The target is a bacterial restriction endonuclease.

Target sequence: MKGQLKFSPIEMNNQFSSLLRDRDWNESRVSYWVTRSEKLIRSTIPLSPDAQKKEIEAAGEEPIFSYNQTDFVKDRVAIEVQFGKYAFVAYDLFVKHLAFYVRDQIDVGIEILPMKSLQAEMSSGPGYYEGELYNVIRNGRGVPAVPLVMIGIAP

Starting minibinder: MVEVKRDDENSVFIFIEFAKPSRKDAKEEILEIAELLIKILMKKDDDVKKKIEKIVSLIKKRLKKTSSKSKNKEKIHIFINFQRFR

Predicted structure:
């Protein structure tokens, strides 16, 4: 009997995760400290976490710890595989890749997305390649700031 | 079929259509292509034109490997933004 939905986002994520781990793609995390002060944010972004914290404290402000984490980094490249619900593609592209890029951990970000034809056969309702490509182009040149490869996969 | 369109000096759209035999095999192929693309993209001494030439050559080789057993159900679309490559 044919199934009603042919593609499970959990199974697809698990398959990609297994293949990526077998190819030595590893989890990576970048930590940083934030503050209320716009001036301190601007001046501390290029600094190491220890230096960020020290400069914020020296200014009399309270540093707030934060971090970004991605599951697949190798050879200065981050891969995001996004088959989840509420397609957080913009977060991957404009926040996560950028966090690693600014900290000199990656040179290129990769986003793997279902094309609309595949997305239509998945239960999660992920963001789809054609729509997110439109968004990237609409945002214009220089956004996202990180060199980007988008890969759309069909059923 | 291979289409390469230069959107501007810092971005390229690459459209690749080819058939694949299975979903697991398709995922492996996507990751193999991604890793090979990375090697080309990260080459410091190559300008964008040379990188595009190498990418087209890579994709043509992949198409030759799959053409004899093609099934028309899997396609790969790739967009590359060359912006700020070091």
């Amino acid at each position: 009997m044919k199934g009603q939905l042919k593609f499970s986002p959990i199974e697809m994520n698990n398959q990609f995760s297994s293949l990526l781990r077998d190819r030595d793609w590893n989890e990576s995390r970048v930590s940083y400290w934030v503050t209320r002060s716009e001036k301190l944010i601007r001046s501390t972004i290029p600094l190491s976490p220890d230096a960020q914290k020290k400069e914020i404290e020296a200014a009399g402000e309270e540093p707030i710890f934060s971090y970004n984490q991605t599951d697949f980094v190798k050879d200065r490249v981050a891969i995001e595989v996004q088959f989840g619900k509420y397609a957080f593609v913009a977060y991957d592209l404009f926040v996560k890749h950028l966090a690693f890029y600014v900290r000199d951990q990656i040179d290129v970000g990769i986003e793997i997305l279902p094309m609309k034809s595949l997305q239509a056969e998945m239960s999660s309702g992920p963001g789809y390649y054609e729509g997110e490509l439109y968004n990237v182009i609409r945002n214009g040149r220089g956004v996202p700031a990180v060199p980007l490869v988008m890969i759309g996969i069909a059923p | 079929m291979v289409e390469v369109k230069r959107d501007d000096e810092n971005s390229v759209f690459i459209f690749i259509e080819f058939a694949k035999p299975s979903r697991k095999d398709a995922k492996e192929e996507i990751l193999e292509i991604a890793e090979l693309l990375i090697k080309i993209l990260m080459k410091k001494d190559d300008d964008v034109k040379k990188k595009i030439e190498k990418i087209v050559s890579l994709i043509k080789k992949r198409l030759k490997k799959t053409s004899s057993k093609s099934k028309n159900k899997e396609k790969i679309h790739i967009f590359i933004n060359f912006q700020r490559f070091r």

Every structure and every effect on binding described here is a computed prediction, not a measurement.

## Step 1: K27F and K73R

Together, K27F and K73R are computed to be strongly favorable, and this design becomes the incumbent. In the binder's first helix, Lys27 lay against target Met12, Gln15 and Phe16. Phe27 keeps those neighbors and gives up a hydrogen bond to Gln15. An aromatic ring plausibly suits this largely nonpolar patch better than a charge. Binder Arg73 only grazes target Pro155, though its share of the gain cannot be separated.

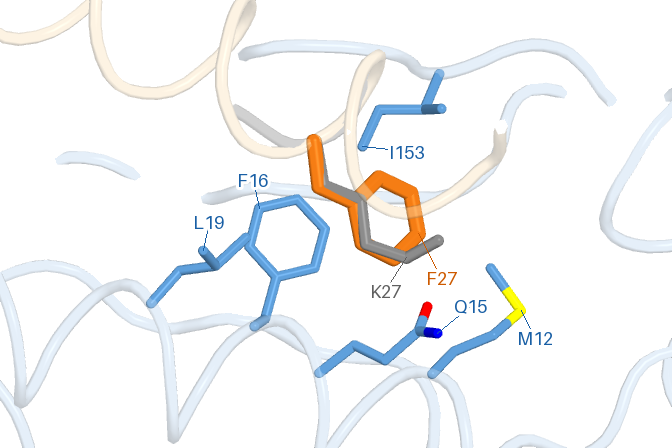
K27F beside target Met12, Gln15 and Phe16, with the old side chain gray, the new one orange and target residues blue. Here and below, any dashes link polar atoms that lie close in one sampled model; a bond that most other predictions lack is treated as absent in the text.

## Step 2: M42F and I78S

The calculation strongly disfavors M42F with I78S. Binder Met42, in the helix, rested on target Asp107, and Ile78, in the third strand, on target Ile151. The variant cannot be placed reliably, so its contacts are unknown. A rigid ring may fit poorly at 42, or serine may remove needed hydrophobic surface.

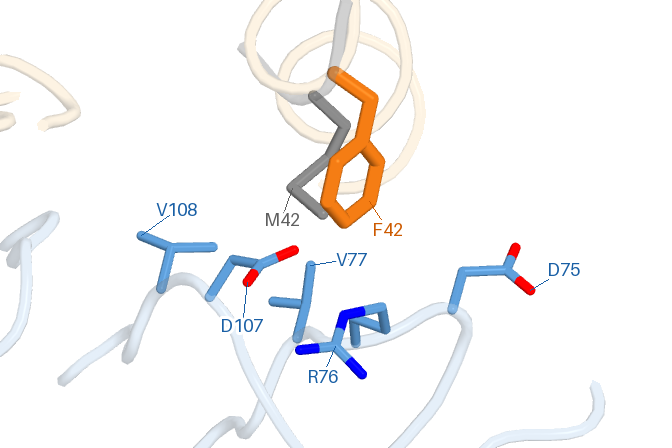
M42F near target Val77, Asp107 and Val108.

## Step 3: I78F and F85I

With I78F and F85I, the design is much less likely to bind, by the model. Binder Phe78 still meets target Ile151. In the binder's terminal loop, Phe85 touched target Tyr101 and Ala145, whereas Ile85 touches Val108 and Pro147. Binder Ile76 also loses target Ile153. Both edits stay hydrophobic, so shape may be the problem.

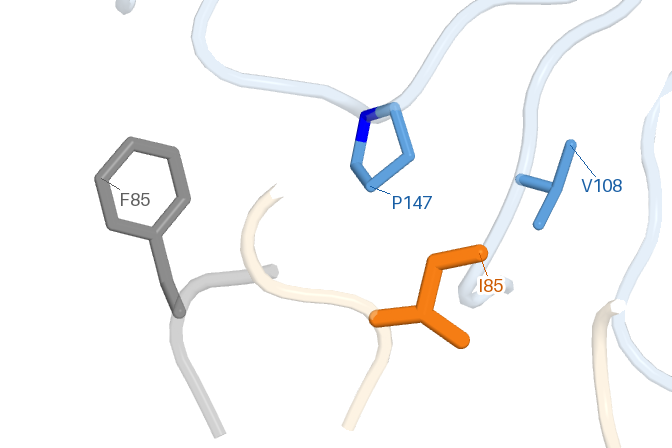
F85I by target Val108 and Pro147, with the old binder laid onto the new pose.

## Step 4: E28D and R86E

E28D and R86E leave the prediction essentially unchanged, and the incumbent stays. Binder Asp28, like the longer glutamate, touches target Leu19 and forms a salt bridge with target Arg23. Reversing the charge at the binder's last residue removes salt bridges to target Asp104 and Asp107, but also ends a close approach to the like-charged Arg76. Those effects may offset each other.

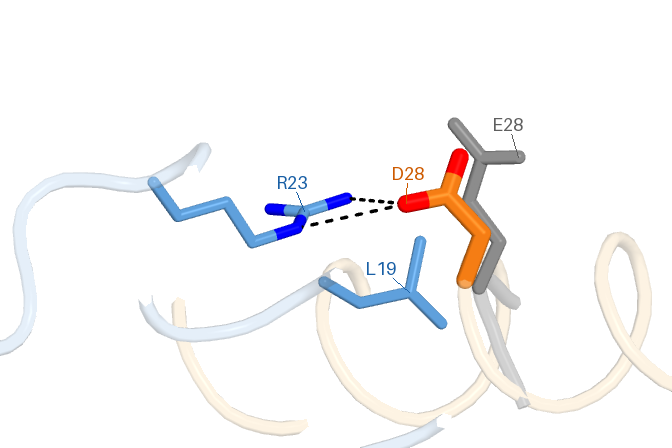
E28D beside target Leu19 and Arg23.

## Step 5: F27H and I30R

The pair F27H and I30R is computed to be highly unfavorable. Binder His27 retains target Gln15 and Phe16 but loses Met12. Arg30 lies on target Ile153, as isoleucine did, and adds a hydrogen bond to the backbone of Ala154. Both edits make this helix face more polar, probably at a cost that the new bond cannot repay.

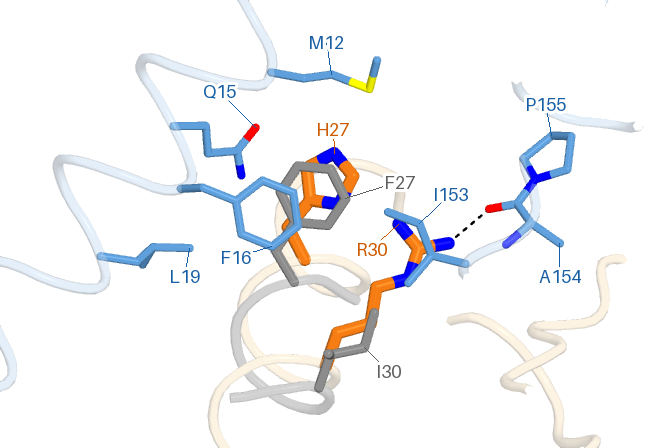
F27H and I30R among target Met12, Gln15, Phe16, Ile153 and Ala154.

## Step 6: K75E, I80F and Q83K

K75E, I80F and Q83K are favored by the calculation, and all three enter the incumbent. Binder Glu75 preserves the backbone hydrogen bond with target Ala154 and now also rests against it. Phe80 replaces isoleucine on target Val149, where a larger ring may bury more nonpolar surface. Lys83 drops the glutamine's hydrogen bond to the backbone of target Gly142. No edit can be credited alone.

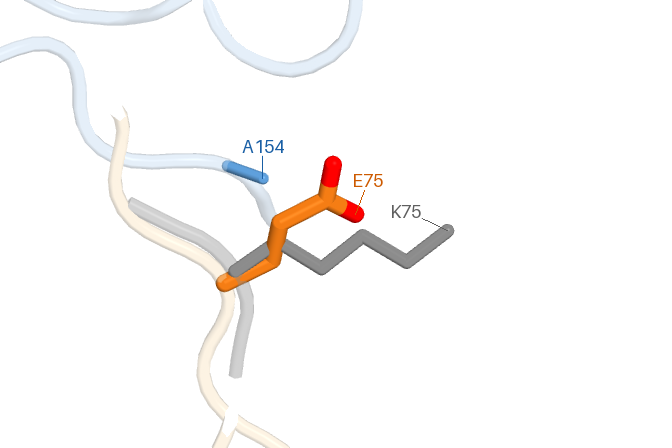
K75E next to target Ala154.

## Step 7: E28M and E75W

Binding becomes far less likely, by the model, with E28M and E75W. Binder Met28 still touches target Leu19 and Arg23 but cannot form the salt bridge that glutamate and aspartate both made. Trp75 contacts target Ala154 without the backbone hydrogen bond, suggesting that its bulk disturbs the pairing of the chains. Either loss could matter.

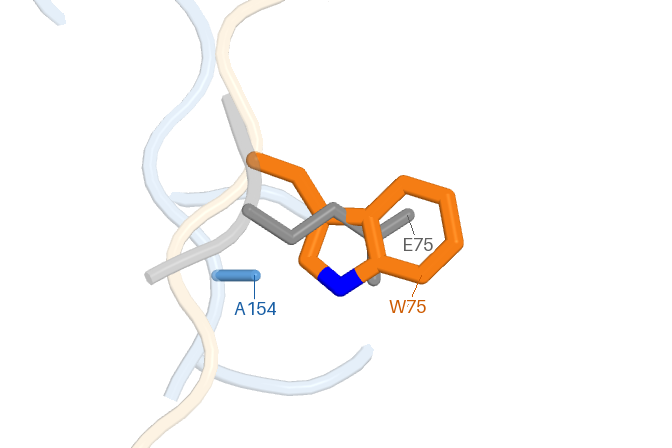
E75W next to target Ala154.

## Step 8: L31I and H77Y

L31I with H77Y is computed to be favorable, giving a new incumbent. Binder Ile31 keeps leucine's contacts with target Phe16, Leu19 and Leu20 and also reaches target Arg23. Tyr77, like histidine, lies on target Met115 and Tyr129 and keeps the backbone hydrogen bond with Gly152. Nearby, binder Phe79 gains target Val136. The contacts change little, so a closer fit is only a tentative explanation.

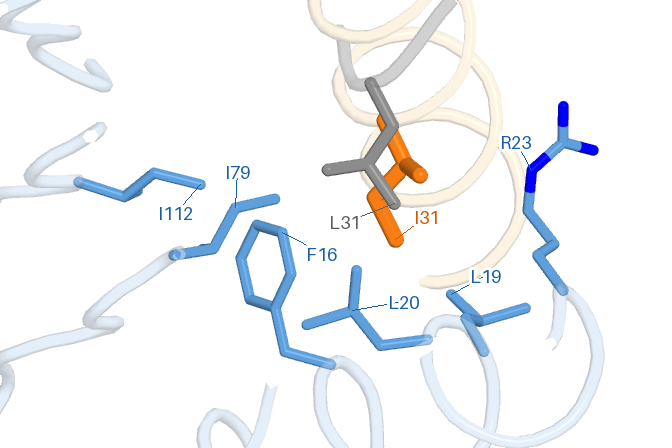
L31I among target Phe16, Leu19, Leu20 and Arg23.

## Step 9: M42W, R73W and F79V

The combination of M42W, R73W and F79V is heavily disfavored by the calculation. Binder Met42 lay on target Arg76, Val77 and Val108, while Trp42 finds no lasting partner. Trp73 remains peripheral. Phe79 covered target Tyr129, Leu133, Val136 and Met150, a patch that valine seems too small to fill. The binder shifts, losing backbone hydrogen bonds to target Met150, Gly152 and Ala154.

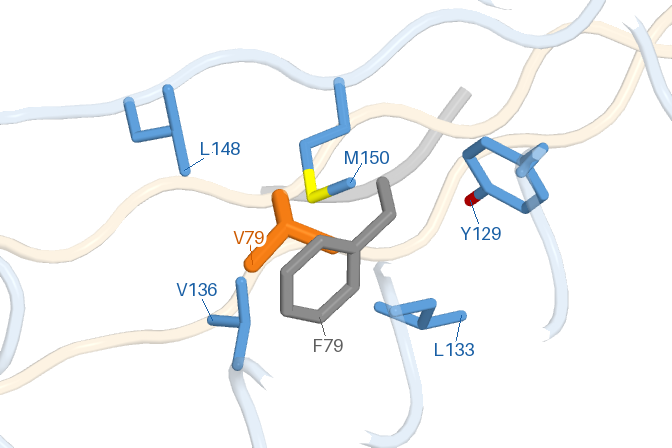
F79V facing target Tyr129, Leu133, Val136, Leu148 and Met150.

## Step 10: I38A and N72I

Introducing I38A and N72I is computed to be very unfavorable. Binder Ile38 reached from the helix to target Val77, Val108 and Ile110, whereas alanine reaches only Val77. Loop position 72 makes no consistent target contact before or after. An underfilled hydrophobic site at 38 is the likelier cause, although an indirect effect of N72I remains possible.

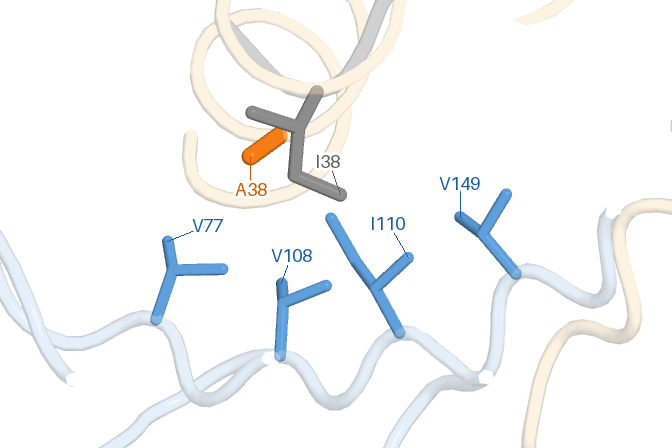
I38A facing target Val77, Val108 and Ile110.

## Step 11: K24R and F80E

K24R and F80E make the design much less likely to bind, by the model. Binder Arg24 touches target Leu19 just as lysine did. Glu80, however, abandons target Val149, and the binder moves, drawing its Ile38 away from target Val108 and Ile110. A carboxylate is probably a poor partner for the valine that both isoleucine and phenylalanine covered.

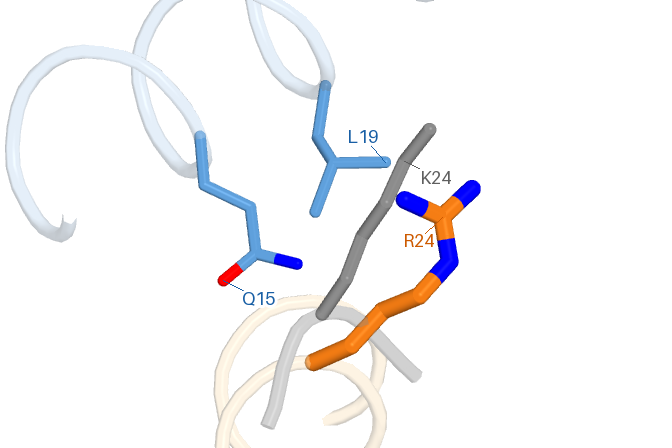
K24R beside target Gln15 and Leu19.

## Step 12: L37E and E74P

The calculation strongly disfavors L37E combined with E74P, and no dependable binding arrangement emerges. Binder Leu37 also lay on target Val149, so this again puts a charge at a nonpolar site. Binder Glu74 only brushed target Ala154 and Pro155, but proline restricts the backbone and could distort the strand.

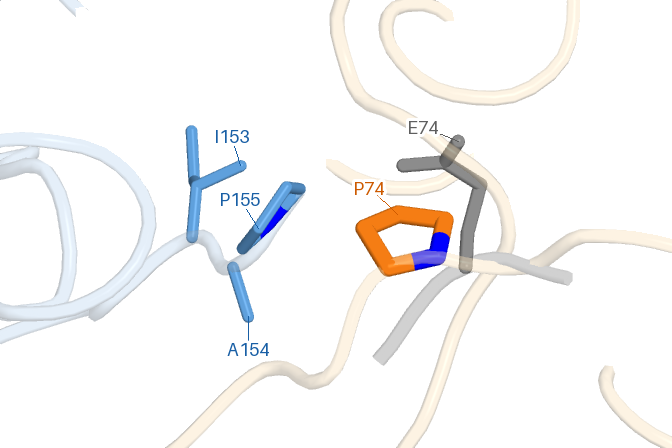
E74P near target Ile153, Ala154 and Pro155.

## Step 13: E28D, I38W and F85L

Taken together, E28D, I38W and F85L are computed to be markedly unfavorable. Binder Asp28 forms a salt bridge with target Arg23 and seemed harmless in step 4. Trp38 keeps target Val77 but trades Val108 and Ile110 for Trp25, Lys74 and Asp75, suggesting that it is too large for isoleucine's site. Leu85 loses phenylalanine's contacts with target Val108 and Pro147, and binder Arg84 loses its hydrogen bonds to the target backbone.

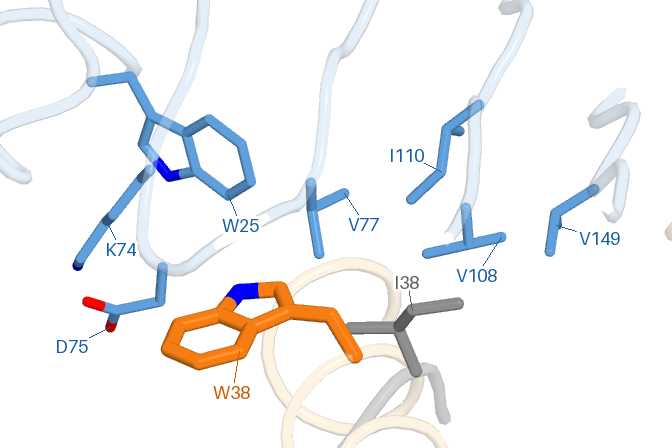
I38W among target Trp25, Lys74, Asp75, Val77, Val108 and Ile110.

## Step 14: Y77L and I78A

By the model, Y77L with I78A is far less likely to bind. Binder Leu77 still touches target Met115 and Tyr129, but the backbone hydrogen bond with Gly152 disappears. Ala78 loses target Ile151, and the binder settles into a different position. Shrinking adjacent side chains may remove the support that keeps the strands aligned.

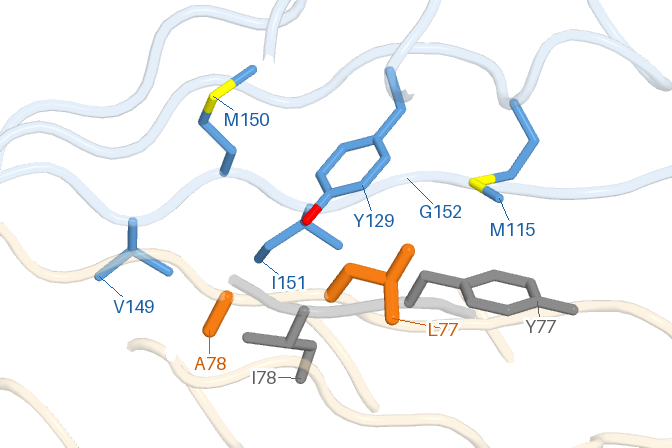
Y77L and I78A near target Met115, Tyr129, Ile151 and Gly152.

## Step 15: F79N and F85Y

F79N and F85Y are sharply disfavored by the calculation, which finds no reliable placement for the variant. Binder Asn79 is small and polar where phenylalanine covered target Tyr129, Leu133, Val136 and Met150. Tyr85 adds a hydroxyl to the ring that lay on target Val108 and Pro147. Position 79 is the stronger suspect, in keeping with step 9, but neither edit is isolated.

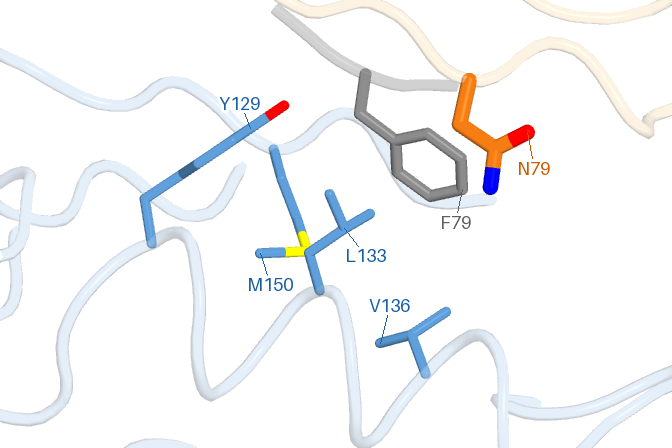
F79N by target Tyr129, Leu133, Val136 and Met150, with the variant laid onto the earlier design's pose.

## What the predictions favor

The best design is the incumbent from step 8, carrying K27F, L31I, K73R, K75E, H77Y, I80F and Q83K. It is computed to be far more favorable than the start, with a confidently predicted interface.

Final sequence: MVEVKRDDENSVFIFIEFAKPSRKDAFEEIIEIAELLIKILMKKDDDVKKKIEKIVSLIKKRLKKTSSKSKNREEIYIFFNFKRFR

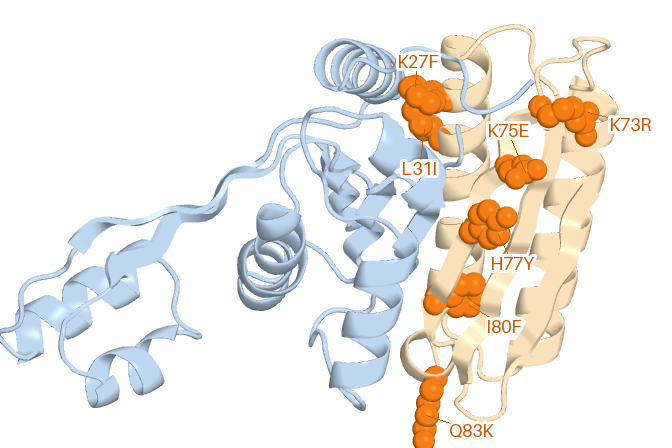
The final complex, with the target pale blue, the binder pale orange and side chains that differ from the start as orange spheres.

Edits always came in groups, so preferences at single positions are inferences. On the binder's helix, the predictions favor Phe27 and Ile31 against the target helix bearing Met12, Phe16 and Leu19, with nonpolar side chains at 30 and 37. Medium-sized Ile38 and flexible Met42 suit target Val77 and Val108. At the polar edge, binder Glu32 and Glu35 pair with target Arg23, and Glu35 also with Lys74.

On the binder's strand, the predictions favor backbone hydrogen bonds from 75, 77 and 79 to target Ala154, Gly152 and Met150. These are supported by aromatic rings at 77, 79 and 80 and isoleucine at 78, while Phe85 covers target Val108 and Pro147.

Avoid charges facing target Val149, small replacements at binder positions 38, 78 and 79, bulky rings at 38, 42, 75 and 78, and edits likely to disturb the strand pairing.